# Side-chain changes in a nanobody against a Pseudomonas DUF1652 protein

The surface that this nanobody covers on its target, a DUF1652 domain-containing protein from Pseudomonas, consists of a strand and a neighbouring helix, with hydrophobic side chains between them and charged ones at the margins. All structures and effects described here come from computation, not experiment.

Target sequence: MISPLELCQIIESAFLPTRCVCKIDGDGRMTVNLYPSQKGHASFFVDGIRVDTLSSSRVIANLVSELRLEFSKKGLPNHSMR

Starting nanobody: QVQLVESGGGLVQAGGSLRLSCAASGSTISGDELGWYRQAPGKQRELVATIDPDGDTNYADSVKGRFTISRDNAKNTVYLQMNSLKPEDTAVYYCRHRKRLGFGYVEYWGQGTQVTVSS

The two are predicted to dock like this:
Amino acid sequence: MISPLELCQIIESAFLPTRCVCKIDGDGRMTVNLYPSQKGHASFFVDGIRVDTLSSSRVIANLVSELRLEFSKKGLPNHSMR
Amino acid sequence: QVQLVESGGGLVQAGGSLRLSCAASGSTISGDELGWYRQAPGKQRELVATIDPDGDTNYADSVKGRFTISRDNAKNTVYLQMNSLKPEDTAVYYCRHRKRLGFGYVEYWGQGTQVTVSS
């Protein structure tokens, strides 16, 4: 059984080296902020993720994949991929 | 790729009116909560108005009765009609979309449009 701290650590680690801050509030709702390393670029912010739906490693991996897809849709300036 | 583009800002005399538009591309707005925020120099960004997918609106006290938010889902656009403008309304105005996803919500912001109200 994954604790809230372990869950946030999994999410945060999935995006390294990009700084990711994951928090869970008292109502069991998760927020995810991604901070691109380039100066002056907007962060990526997702909220309202229901922790009670994250019941298996497969569901958590699917969430990470969905978050990565939405991040790619932002059109945020990425630092060099090279 | 989702982009939001604000337009309609400019310089206007106190008592005048402006209509801001925010056109979205790469995503439809029909299920989204939409809003306008503003930021004056040296101040924190503040809520101006929101409109939910059902059309329910909310306004900051400072703009009630003067500003009207509306949405046109067919044109993929949210509007802010600003009447009886005051110098205090001078700010950069940003549109915000809170897009509903299966797992949660993601927010998108426009680049902003300057509104300047001269006395």

Numbering is sequential along each chain and follows no antibody scheme. The nanobody initially engages the target mainly through CDR3, which runs along the strand from Phe44 to Asp47 and reaches the helix around Glu66 and Glu70. Each variant is made from, and compared with, the best design so far, called the working design.

## Y105A

Here Y105A is examined. It is predicted to diminish binding. The binder's Tyr105, in CDR3, rests against target Asp47 and shares a backbone hydrogen bond with it. Alanine keeps the bond but loses the packing, so the side chain appears to contribute in its own right.

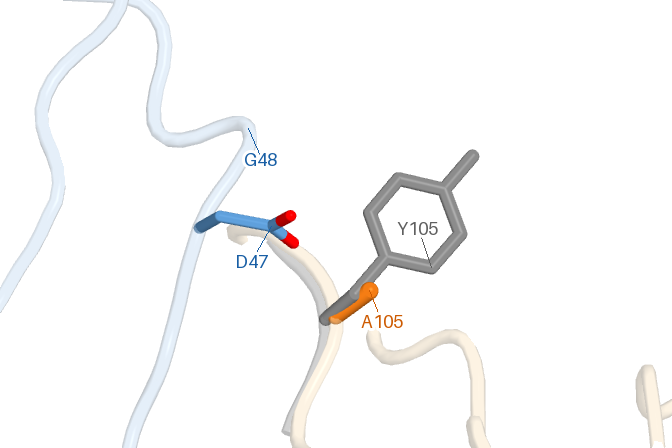
Y105A near target Asp47 and Gly48, with the old side chain gray, the new one orange and target residues blue. In every panel, a dashed line is a polar contact in that particular model; only those that persist from model to model count as bonds in the text.

## R98T and Y108V

With R98T and Y108V, the nanobody is predicted to bind far more loosely. In CDR3, Arg98 forms a salt bridge with target Asp47, while Tyr108 hydrogen-bonds to target Glu70 and lies against Lys74. The short replacements offer neither the charge nor the reach, and no reliable pose emerges.

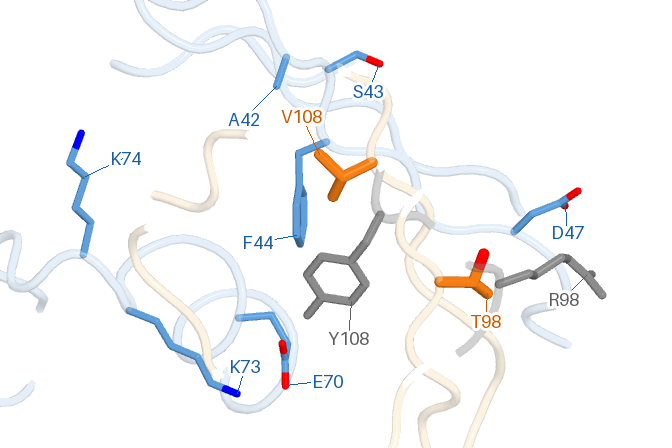
R98T and Y108V with target residues including Asp47, Glu70 and Lys74.

## Y108G

There is reason to expect that Y108G makes binding much weaker. Glycine removes both the hydroxyl that meets target Glu70 and the ring that covers Lys74. This alone leaves the pose uncertain, suggesting that Tyr108 anchors the loop.

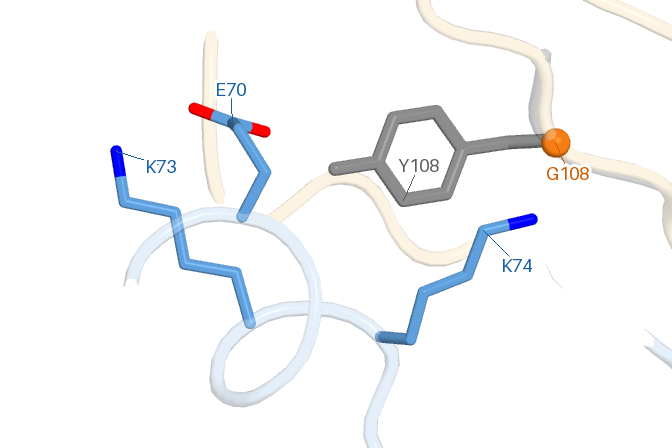
Y108G laid onto the earlier pose, beside target Glu70, Lys73 and Lys74.

## L101Y and Y105G

The next variant pairs L101Y with Y105G. Predicted binding falls sharply, and the binder cannot be placed with confidence. A larger ring replaces the CDR3 leucine that touches target Glu70, while glycine removes the packing on Asp47 and may loosen the loop. Either could be responsible.

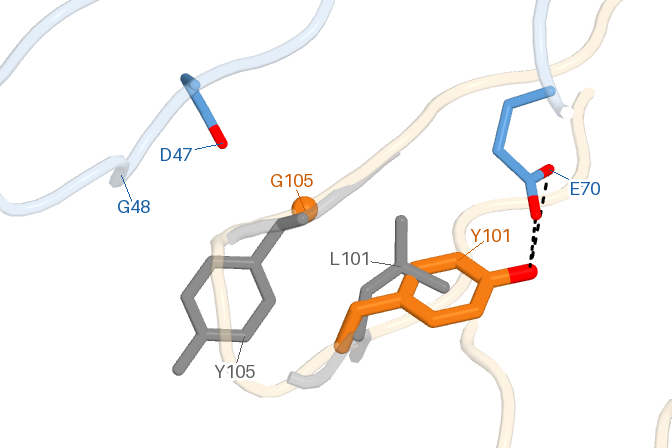
L101Y and Y105G near target Asp47, Gly48 and Glu70.

## G31D

With G31D, the modelled nanobody binds about as well as the working design. Neither glycine nor aspartate at this CDR1 position makes lasting contact with the target, so the added charge has no evident partner. The change is not kept.

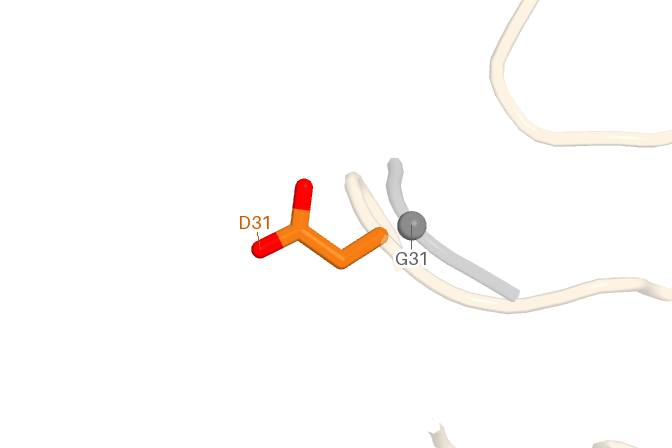
G31D, with no target residue near enough to be drawn.

## F103Q and G104Y

F103Q and G104Y together are expected to weaken binding. The binder's Phe103 lies among target Val46, Ile49, Leu63, Glu66 and Leu67, a largely hydrophobic patch where polar glutamine finds no hold. Tyr104, replacing a glycine that only grazes the target, takes over part of the patch. However, the pose shifts, and the binder's Val2, Glu107 and Tyr108 lose contacts with target Lys73 or Lys74.

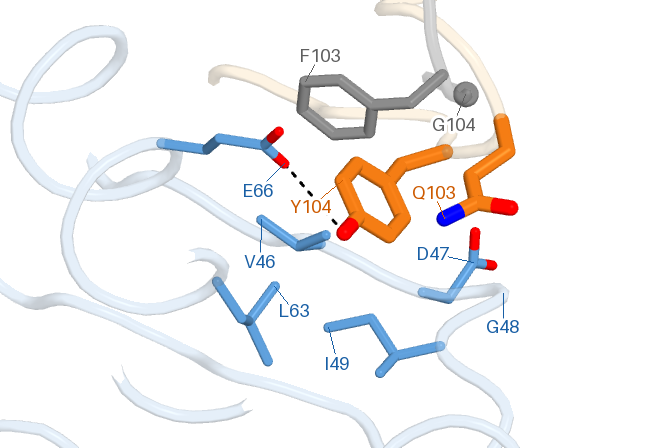
F103Q and G104Y near target Val46, Ile49 and Leu63, with the old binder laid onto the new pose.

## Y105P

Here Y105P is examined. Computed binding is diminished. Proline has no amide hydrogen to donate, and the backbone bond to target Asp47 disappears along with the packing. The binder shifts, gaining framework contacts around target His41 but losing the salt bridge from its Arg98.

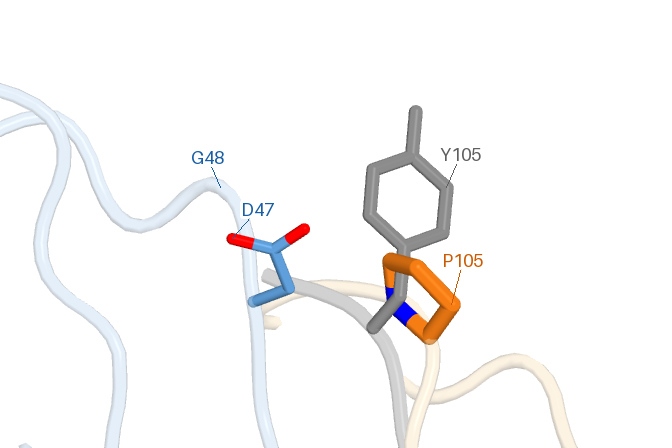
Y105P beside target Asp47 and Gly48.

## F103H

For F103H, binding is predicted to be much like that of the working design. Histidine leaves the hydrophobic patch to hydrogen-bond with target Thr53 and touch Leu54. The binder's Lys99 also gains a salt bridge to target Glu70, and the Gly102 backbone bonds to Glu66. These gains seem to offset the lost packing, and the variant is not adopted.

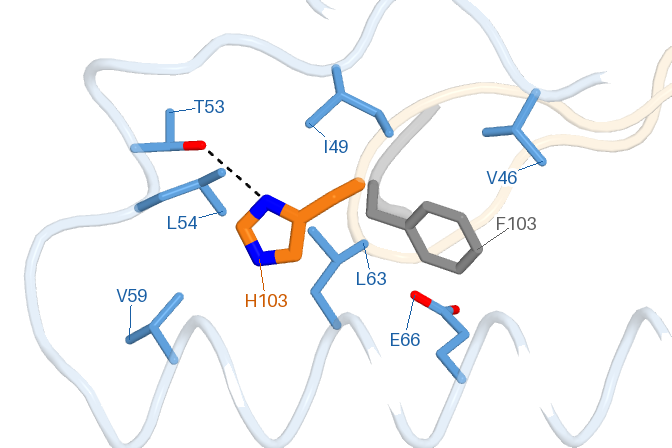
F103H with target residues including Ile49, Thr53, Leu54 and Leu63.

## L101P and Y105M

There is reason to expect weaker binding from L101P with Y105M. Methionine preserves the backbone bond to target Asp47 and packs against it and Phe45, but proline gives up the leucine's contact with Glu70. The pose moves and the binder's Arg98 loses its salt bridge, perhaps because proline constrains the loop.

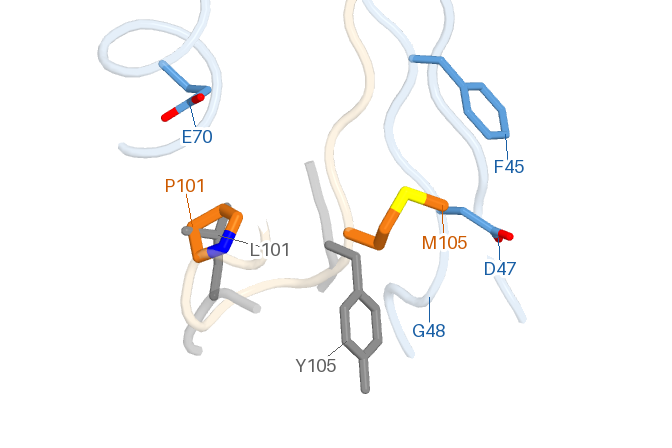
L101P and Y105M near target Phe45, Asp47 and Glu70.

## L101H and G104R

This variant combines L101H and G104R. Predicted binding is greatly diminished, with no dependable pose. Histidine replaces the leucine against target Glu70, and arginine adds bulk and charge where glycine skirts target Asp47, Gly48 and Ile49. Crowding is plausible, but the two effects cannot be separated.

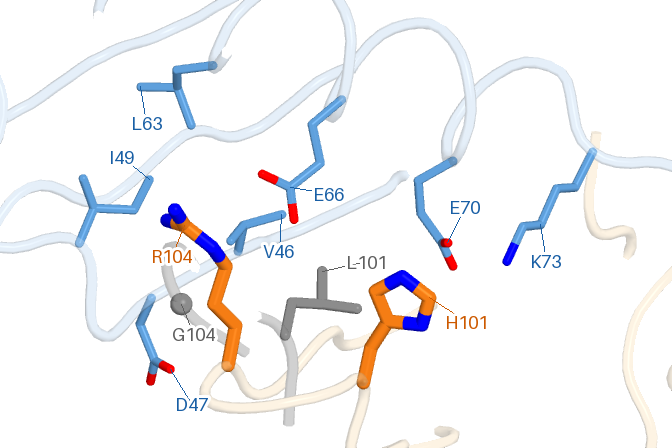
L101H and G104R with target residues including Asp47, Ile49 and Glu70.

## G102L and Y105F

With G102L and Y105F, the nanobody is predicted to bind more tightly. Gly102 has no stable contact, whereas Leu102 bonds through its backbone to target Glu66. Phe105 retains the backbone bond to target Asp47, though not the packing in this model.

The loop also rearranges. The binder's Leu101 gains target Val46 and Glu66, Lys99 settles against Glu70, and Phe103 leaves Val46, Ile49 and Leu67. This new fit may explain the gain, which cannot be assigned to either change. Both enter the working design.

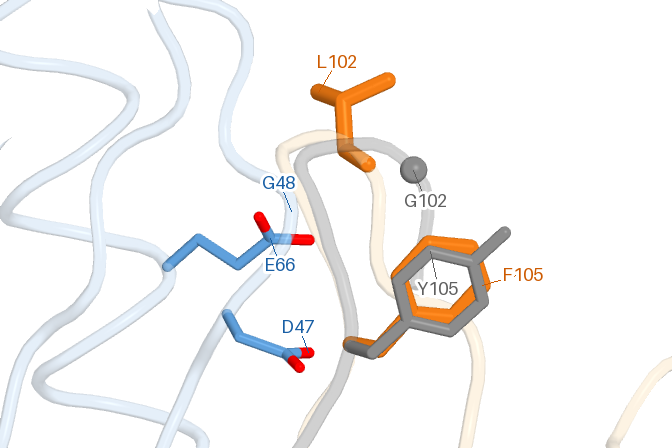
G102L and Y105F near target Asp47, Gly48 and Glu66.

## V106A

V106A is expected to make binding stronger. In CDR3, Val106 touches target Phe44, Val46 and Glu70, while alanine here retains only Glu70. The contacts do not explain the gain, although a smaller side chain might let the loop sit more comfortably. The change is carried forward.

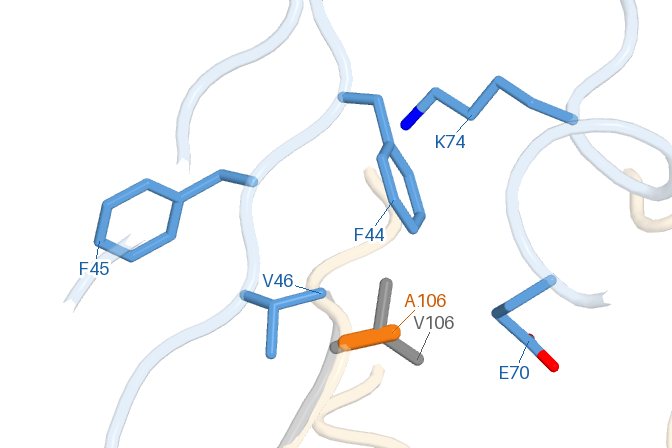
V106A with target residues including Phe44, Val46 and Glu70.

## K99R and F103L

Here K99R and F103L are examined. Modelled binding is greatly diminished, and the pose becomes uncertain. The binder's Lys99 pairs with target Glu70, close to the like charge of Lys73, and Phe103 now lies on target Leu54, Val59, Asn62, Leu63 and Glu66. Arginine keeps the charge and leucine the hydrophobicity, so shape probably matters at one or both positions.

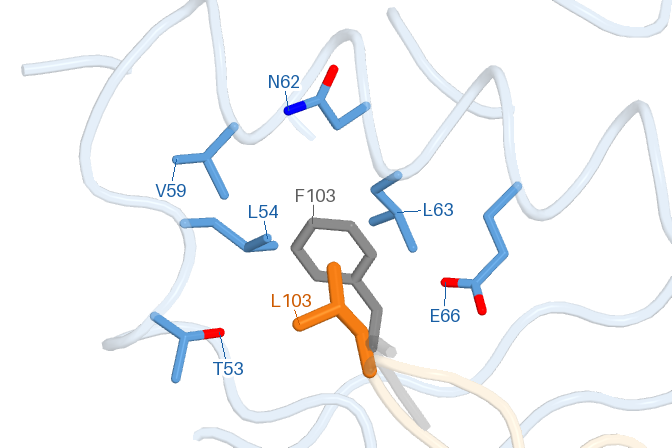
F103L with target residues including Leu54, Val59 and Leu63.

## G104N and F105L

Given G104N and F105L, the nanobody is predicted to bind far more loosely. Asparagine adds a side chain close to target Gly48 and Ile49, and leucine replaces the aromatic residue whose backbone pairs with Asp47. No convincing pose remains, and this variant alone cannot apportion the loss.

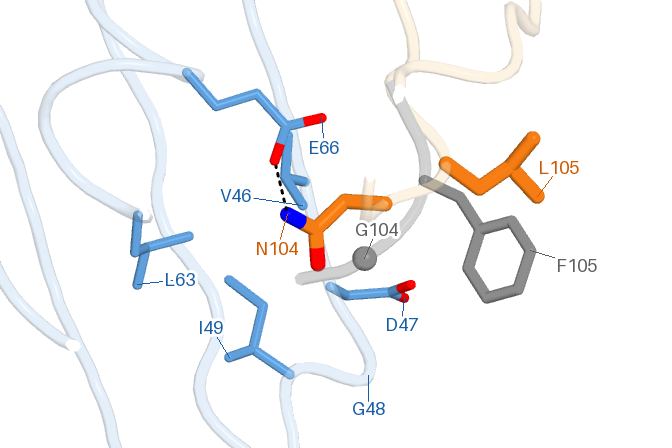
G104N and F105L with target residues including Asp47, Gly48 and Ile49.

## Y108W

There is reason to expect that Y108W makes binding much weaker. Tryptophan is aromatic, but it is bulkier and lacks the hydroxyl that tyrosine offers target Glu70. The binder finds no settled pose, so a ring alone seems insufficient beside target Lys74.

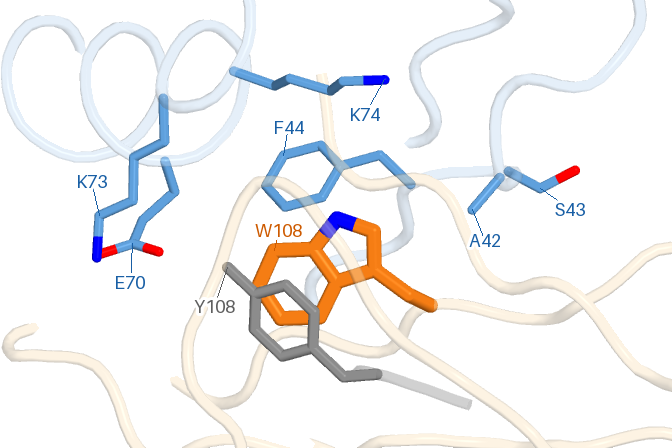
Y108W with target residues including Phe44, Glu70 and Lys74.

## L101G and Y108L

The next variant carries L101G and Y108L. Predicted binding drops steeply, and the binder adopts a different pose. Glycine surrenders the leucine's packing on target Val46, Glu66 and Glu70, while Leu108 lies on target Ala42 and Phe44 instead of Glu70 and Lys74. Both changes thus weaken the grip on the helix in the model.

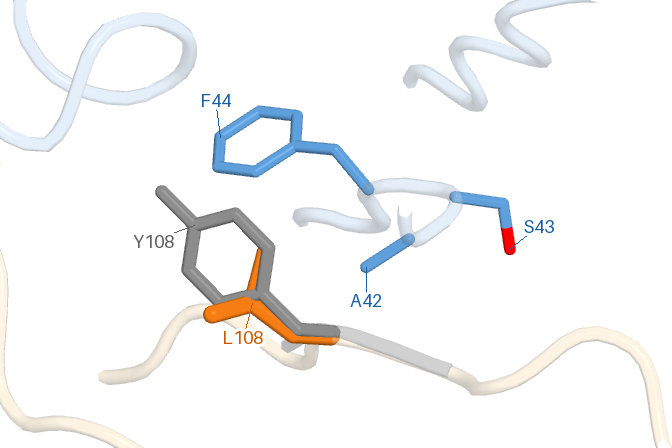
Y108L beside target Ala42, Ser43 and Phe44, with the old binder laid onto the new pose.

## R96H and E107S

With R96H and E107S, the nanobody is predicted to bind more tightly. Position 96, at the base of CDR3, has no persistent target contact as either residue. Ser107 keeps the glutamate's backbone bond and packing with target Phe45. The contacts therefore leave the gain unexplained, and both changes join the working design.

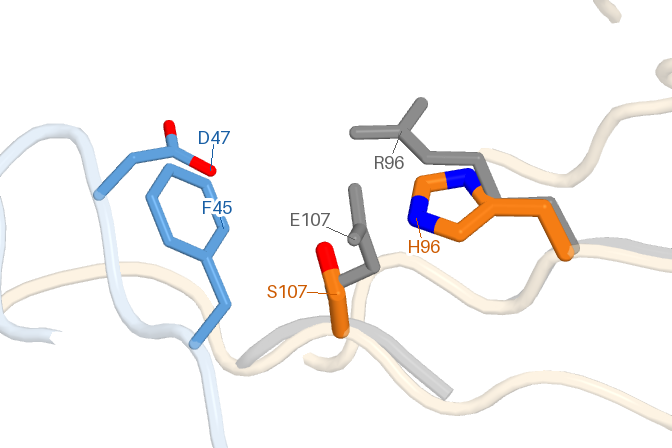
R96H and E107S near target Phe45 and Asp47.

## R98N

R98N is expected to weaken binding. Short, neutral asparagine cannot replace the salt bridge to target Asp47 and makes no lasting contact of its own. This single change points to a real role in the model for the arginine's charge and reach.

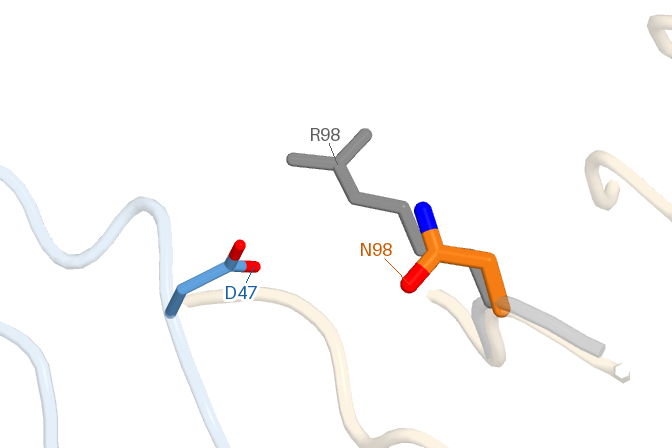
R98N beside target Asp47.

## G104N

Here G104N is examined alone. Predicted binding is greatly diminished. Unlike glycine, asparagine packs on target Ile49 and Arg50 and hydrogen-bonds to Thr53 and the Arg50 backbone. Yet the pose shifts, breaking the binder's Arg98 salt bridge and pulling Leu101 off target Val46 and Glu70. The new contacts apparently cost more than they return.

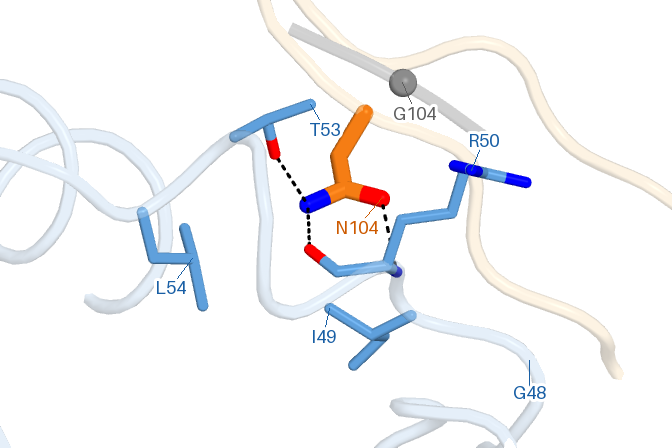
G104N near target Ile49, Arg50 and Thr53, with the old binder laid onto the new pose.

## The design with R96H, G102L, Y105F, V106A and E107S

The best design carries these five CDR3 changes. It is predicted to bind far better than the starting nanobody, with a confidently modelled interface.

Final sequence: QVQLVESGGGLVQAGGSLRLSCAASGSTISGDELGWYRQAPGKQRELVATIDPDGDTNYADSVKGRFTISRDNAKNTVYLQMNSLKPEDTAVYYCHHRKRLLFGFASYWGQGTQVTVSS

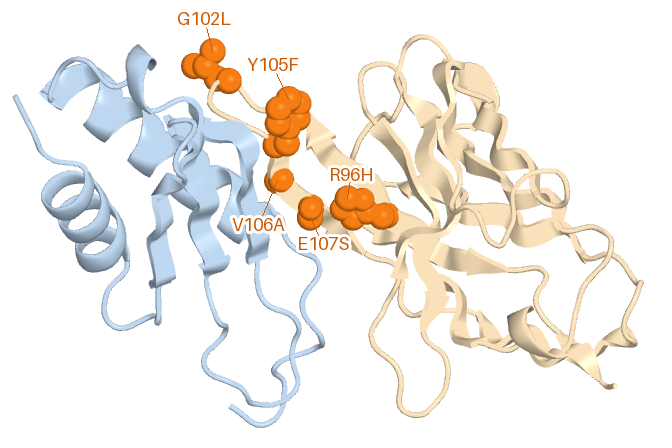
The final complex, with the target pale blue, the binder pale orange and the changed side chains as orange spheres.

Along the target's strand, the predictions favor backbone pairing from binder positions 105 and 107 to Asp47 and Phe45, with Arg98 supplying a salt bridge to Asp47. An aromatic residue appears to suit position 105, where phenylalanine packs on Asp47 in the final model. Small residues serve at 106 and 107, with Ala106 finally touching target Phe44.

Along the helix, they favor Tyr108 against target Glu70 and Lys74, Lys99 paired with Glu70, and Leu101 spanning Val46, Glu66 and Glu70. The backbones of the binder's Leu102 and Phe103 bond to target Glu66, and the Phe103 ring covers Leu54, Val59 and Leu63, although histidine is tolerated there in the starting loop.

The predictions disfavor replacing the binder's Tyr108, removing the charge of Arg98, placing alanine or proline at 105, or giving Gly104 a side chain. Every variant that replaces Leu101 also fares worse, though always alongside another change. Above all, they favor keeping strand and helix engaged together over adding contacts that displace the loop.